# Fitting a minibinder to an ascorbate transporter subunit

The surface covered by this 66-residue minibinder was made up of a glycine-rich loop, the helix that follows it, and neighbouring loops bearing leucines. It belongs to the PTS ascorbate transporter subunit IIB of Aerococcus christensenii.

Target sequence: MLKIVAACGNGMGSSLMVKLKIESVCQEMGIDAHIDHMSIGDAKNVYRNYDIIICSQALLHNFSQLENIKVIGLRNLLSTEEIKEKFIENDIK

Starting binder: SLEVGQRKLGALRDSLARRDYRRAFEDLGDALNAQEEGEMSPEAIAEVNRLIREHLPAFVRQARAN

Modelled complex:
Amino acid sequence: MLKIVAACGNGMGSSLMVKLKIESVCQEMGIDAHIDHMSIGDAKNVYRNYDIIICSQALLHNFSQLENIKVIGLRNLLSTEEIKEKFIENDIK
Amino acid sequence: SLEVGQRKLGALRDSLARRDYRRAFEDLGDALNAQEEGEMSPEAIAEVNRLIREHLPAFVRQARAN
């Protein structure tokens, strides 16, 4: 089971939407995953518990110093097509 | 720029007013990206959050649709 964290610079009411969209894409692709959502700072503190960090492409630099973790940047956090493309590009299965 | 954020908020309002929820979900994604890039005022962020709460069942349906 993959452990995925969606990291946001702003923990707004949108966090549920992002989590639900990623869950839906994983279900469609047959990927067995657990999805959490947290702040950038919290994600940096606990990233060792995760296989993948997903964040806005604009915020990728926050994770540049982390090692041994896959970091995926999205231009649109709610885009089914982009999430699928990034999962394929990164061999997520 | 804050003009980008205002434009994205306007698009979201327009699609919700038309009850075009598939488009509104895309417009929400665009607004969230503008927010992450620092292109939304605190007032615009608050309005996006209010719209999410007001239309929550529709947005949940769209989040679960592929």

All structures and outcomes here were computed, and none was confirmed by experiment. Each variant was compared with the parent sequence, meaning the best design up to that point. Residues belong to the binder unless marked as the target's.

## The second helix and the tail

The first variant changed E to D at position 26 and G to H at position 29, and was predicted to be damaging. Where glycine had only grazed the target, H29 lay against target N76, L78 and S79 and hydrogen-bonded to the nearby backbone. However, L28 lost target L78 and F25 lost target K21, suggesting that the larger side chain displaced existing packing. D26 made no lasting contact.

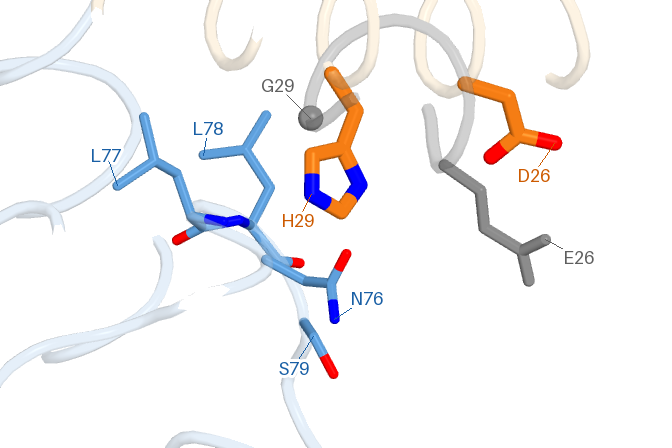
G to H at position 29 and E to D at position 26, with old side chains gray, new ones orange, and target N76, L77, L78 and S79 blue. The close-ups each come from a single predicted structure, whose polar contacts are dashed; the discussion ignores those that don't recur across predictions.

Changing F to R at position 25 and N to F at position 66 was predicted to be strongly deleterious. F25 had rested on target K21 and L78, while N66 had hydrogen-bonded to target K21, S24, E28 and T80. The variant could not be placed reliably, so lost hydrophobic packing and lost hydrogen bonds were both only possible causes.

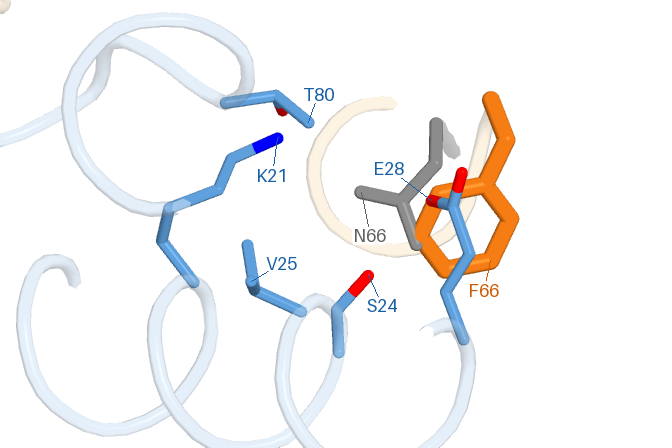
N to F at position 66, with target K21, S24, V25, E28 and T80.

With L to I at position 32 and F to L at position 59, predicted binding was improved. I32 kept leucine's contacts with target S14 and L78 and added target L77, while position 59 still only brushed target M17. Nearby, Q35 gained a hydrogen bond to target S14. Isoleucine branches closer to the backbone, which may have suited this leucine patch. Both edits were carried forward.

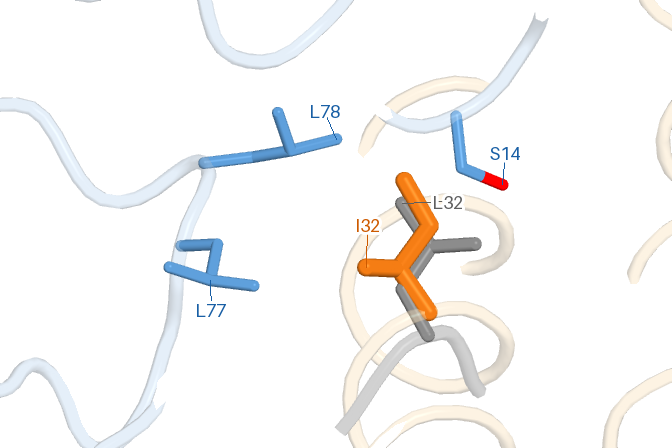
L to I at position 32, with target S14, L77 and L78.

## The rim of the interface

The pairing of S to T at position 41 with Q to L at position 62 was predicted to be neutral. Position 41 had no stable contact with either side chain, and position 62 only skimmed target K21. The parent sequence was kept.

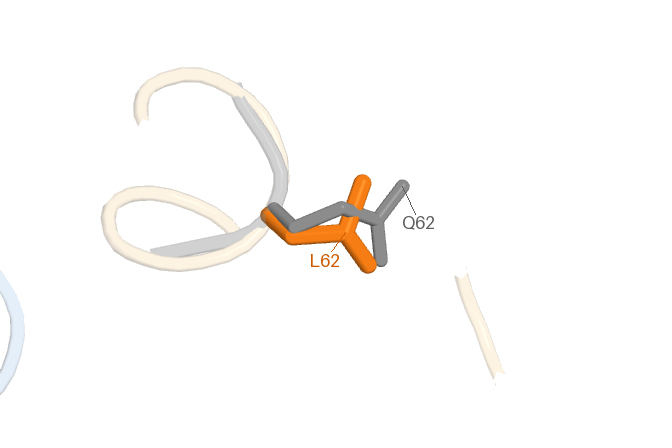
Q to L at position 62, with no target residue near enough to draw.

Q to E at position 6, again with Q to L at position 62, left predicted binding essentially unchanged. Position 6 did not engage the target, and L62 remained marginal. Neither edit was retained.

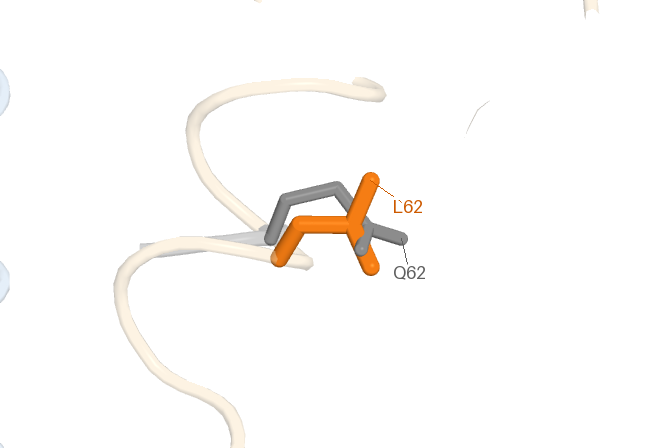
Q to L at position 62 in this variant, with no target residue in drawing range.

A variant with N to E at position 33 and Q to W at position 62 came out behind in the prediction. N33 had hydrogen-bonded to the backbone of target R75 and L77, whereas E33 merely leaned on target R75. Unlike an amide, a carboxylate cannot donate a hydrogen bond, which may explain the loss. W62 hardly reached target K21.

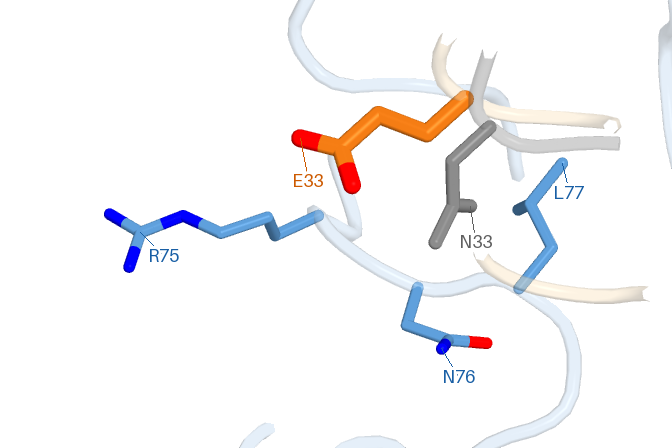
N to E at position 33, with target R75, N76 and L77.

## The leucine patch and the glycine-rich loop

Editing I to V at position 32 and N to L at position 49 reduced predicted binding. The smaller V32 held target L77 but gave up target S14 and L78. L49 touched target G13 without the hydrogen bond that asparagine had made to its backbone. Either loss could have mattered.

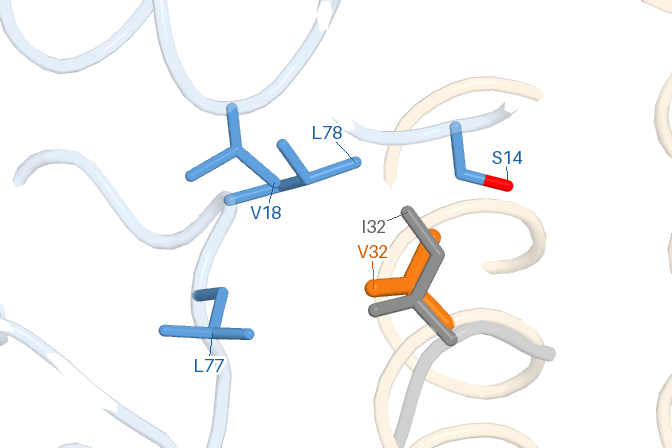
I to V at position 32, with target S14, V18, L77 and L78.

Together, R to A at position 7 and N to D at position 49 were predicted to be beneficial. Position 7 made no steady contact, and D49, like N49, sat against target G11 and bonded to the backbone of target G13. Although I32 gained target V18, the contacts offered little explanation. Aspartate may have suited the start of the target helix, where backbone NH groups tend to welcome negative charge. Both edits entered the parent sequence.

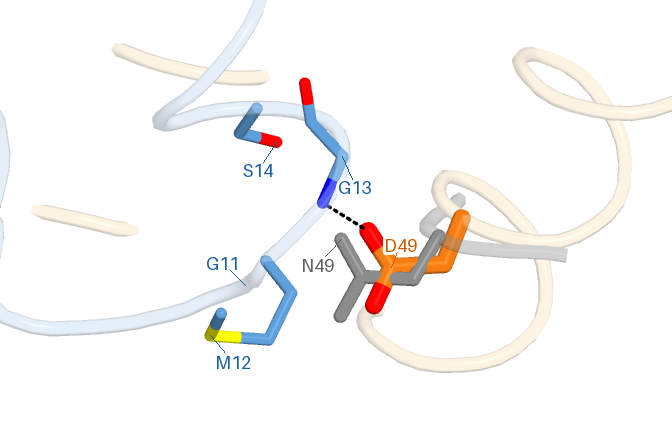
N to D at position 49, with target G11, M12, G13 and S14.

Next came V to I at position 4 and I to L at position 32, which were predicted to be highly damaging. L32 kept target S14 and L78 but lost target V18 and L77, and Q35 lost its bond to target S14. Since position 4 stayed out of the interface, side-chain shape at position 32 was the likelier cause.

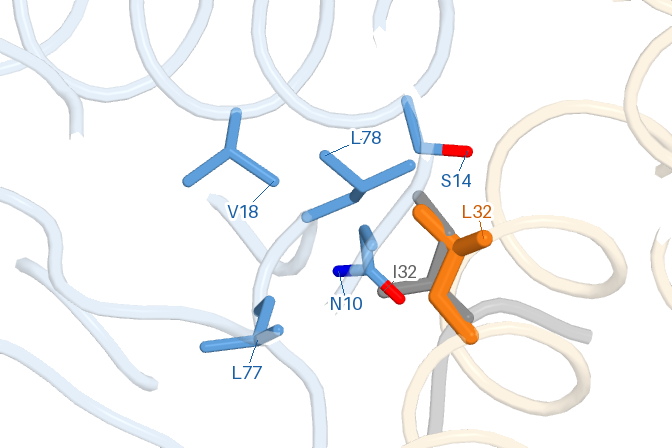
I to L at position 32, with target N10, S14, V18, L77 and L78.

After L to W at position 28 and D to E at position 30, predicted binding was sharply reduced. W28 added target S14 to leucine's contacts with target M17 and L78. E30, unlike the disengaged D30, formed a salt bridge with target R75 and a hydrogen bond to target N76. Yet I32 lost target V18 and L77, so the new contacts may have come at the expense of more valuable packing.

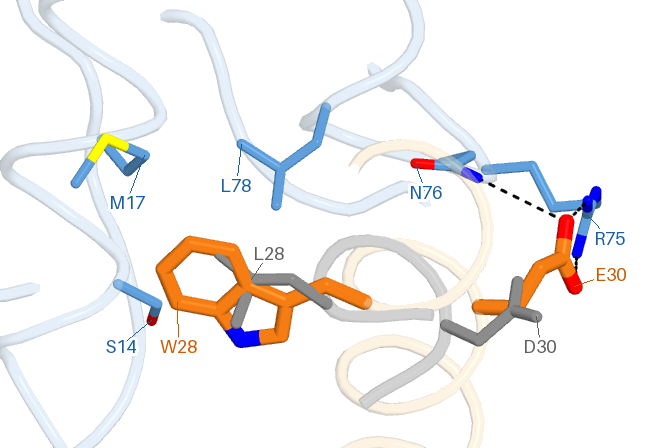
L to W at position 28 and D to E at position 30, with target S14, M17, R75, N76 and L78.

## Along the target helix

With A to Q at position 63 and N to H at position 66, the design came out behind in the prediction. Q63 met target L20 but lacked alanine's backbone hydrogen bond to target K21. H66 only grazed target K21 and T80, suggesting that its ring could not reproduce asparagine's hydrogen-bond network.

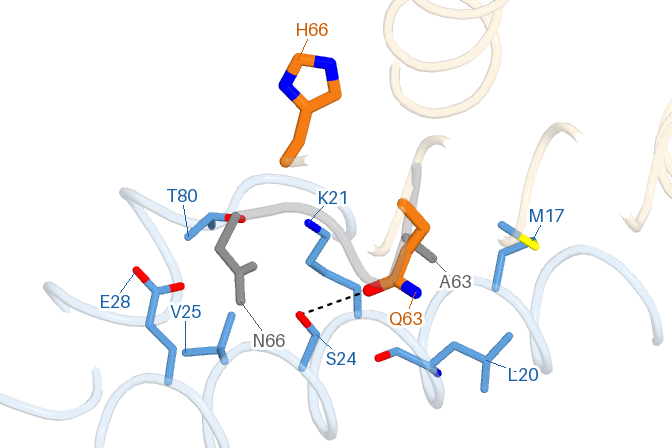
N to H at position 66 and A to Q at position 63, with target residues including L20, K21, S24, E28 and T80.

Combining D to N at position 49 with V to F at position 60 was predicted to be severely deleterious. N49 kept only faint contact with target G11 through S14. F60 lay on target L20 as valine had, but R64 and N66 lost hydrogen bonds to the target helix. Both the missing charge and the added bulk were plausible causes.

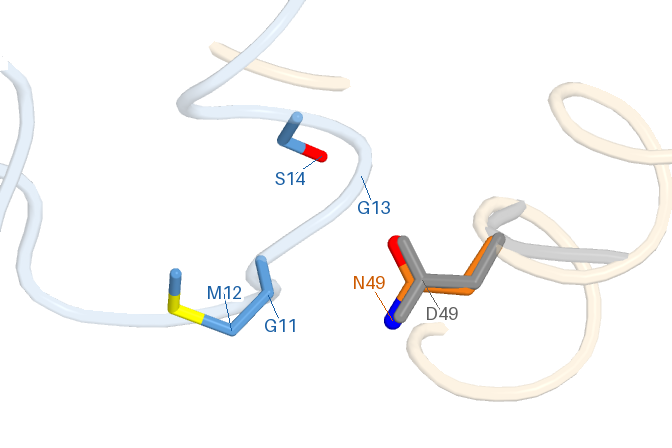
D to N at position 49, with target G11, M12, G13 and S14.

## The end of the second helix

E to W at position 37 and V to T at position 60 were predicted to be advantageous. W37 settled against target A58, which glutamate had scarcely reached, while T60 loosened the contact with target L20 and I32 lost target V18 and L77. The broad ring may have compensated, though the contacts did not clearly explain the gain. Both edits were kept.

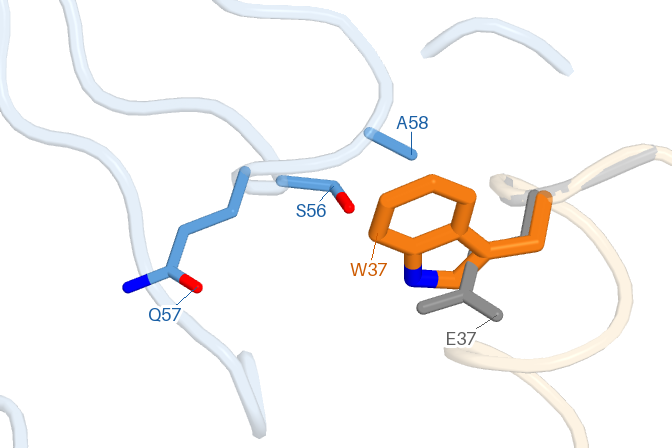
E to W at position 37, with target S56, Q57 and A58.

A variant carrying Q to E at position 35 and E to K at position 36 came out far behind in the prediction. E35 bonded to target N10 but no longer to target S14. K36 stayed on target S56 without glutamate's hydrogen bonds to the backbone of target G9 and N10. A positive charge was probably a poor match for that loop's NH groups.

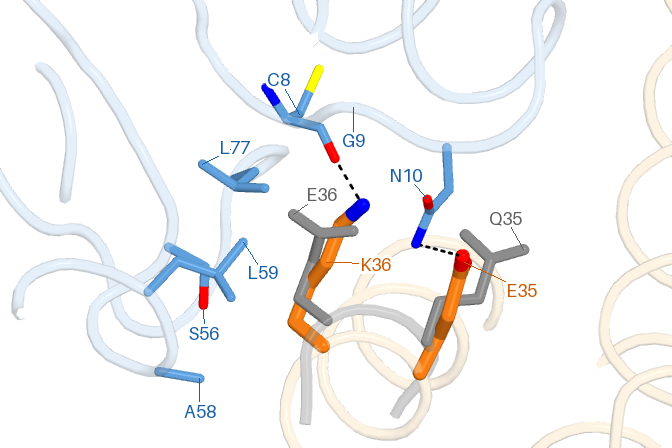
E to K at position 36 and Q to E at position 35, with target residues including C8, G9, N10 and S56.

Changing E to W at position 36 and A to L at position 63 greatly reduced predicted binding. W36 spread across target A7, C8, S56, L59 and L77, and L63 added packing against target K21. The extra surface apparently could not replace glutamate's hydrogen bonds to the loop.

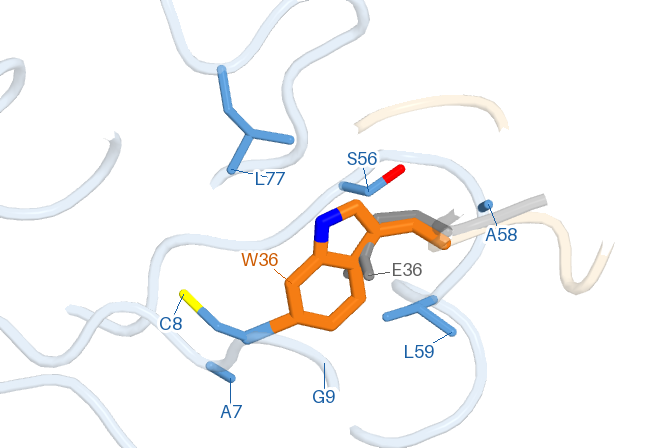
E to W at position 36, with target residues including A7, C8, S56, L59 and L77.

G to A at position 29 and W to E at position 37 were predicted to be tolerated, with little net change. A29 made firmer contact with target L78 than glycine had, and N33 gained hydrogen bonds to target N76 and L77, while E37 largely let go of target A58. These effects may have cancelled, and the parent sequence stood.

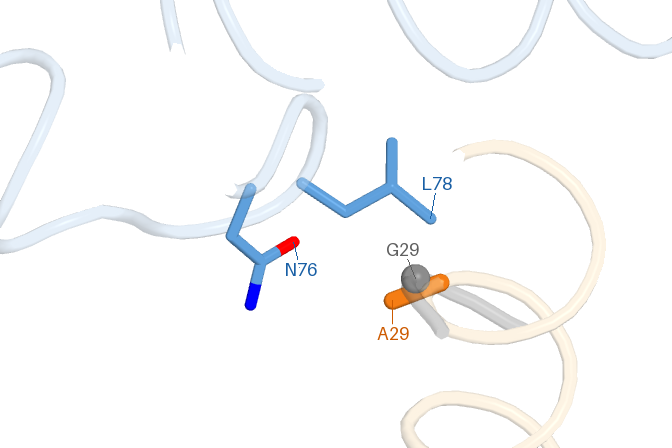
G to A at position 29, with target N76 and L78.

The edits E to R at position 36 and I to V at position 52 were predicted to be very damaging. R36 touched target G9, S56 and L59 but lacked glutamate's bonds to the loop backbone, a likely cost. The shorter V52 also lost target M17, keeping only target G13.

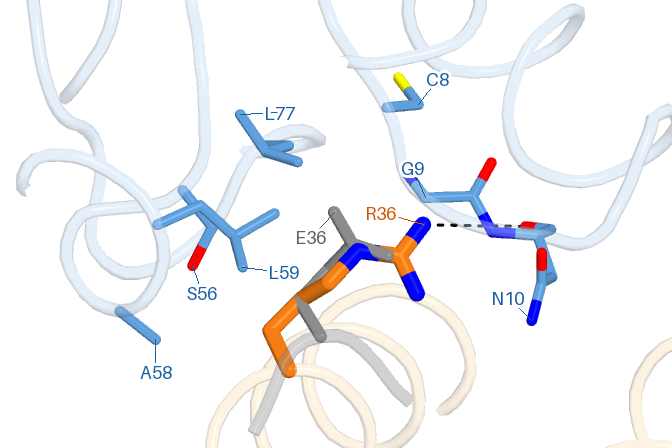
E to R at position 36, with target residues including G9, N10, S56 and L59.

## What this surface wants

The best design overall came from the thirteenth variant and was far ahead of the start in predicted binding. Its new residues were A7, I32, W37, D49, L59 and T60.

Final binder: SLEVGQAKLGALRDSLARRDYRRAFEDLGDAINAQEWGEMSPEAIAEVDRLIREHLPALTRQARAN

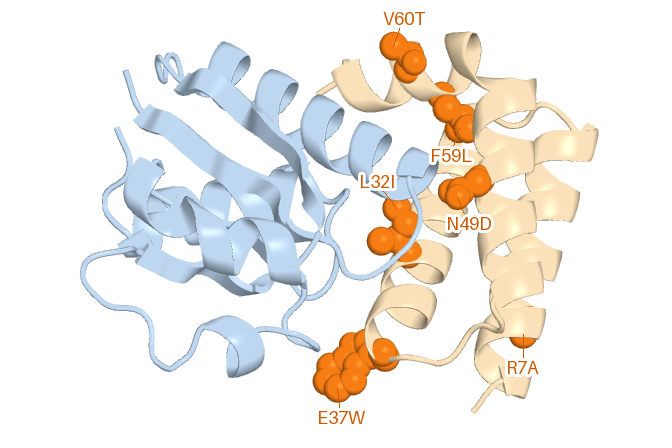
The final complex, with the target pale blue, the binder pale orange, and side chains that differ from the start as orange spheres.

Because edits came in pairs, preferences at single positions remain inferences. The predictions favored acidic side chains at positions 36 and 49, accepting hydrogen bonds from the backbone in and just after the target's glycine-rich loop. Around target L78 they favored closely fitted hydrophobic residues: isoleucine over leucine or valine at position 32, supported by F25 and L28. They also favored keeping the amides N33, Q35 and N66, along with I52 against target M17. W37 was a possible help, and the rim at position 62 tolerated leucine.

The predictions argued against positive or aromatic residues at position 36, bulky rings at positions 28, 29 and 66, and adding contact at the expense of established hydrogen bonds or packing.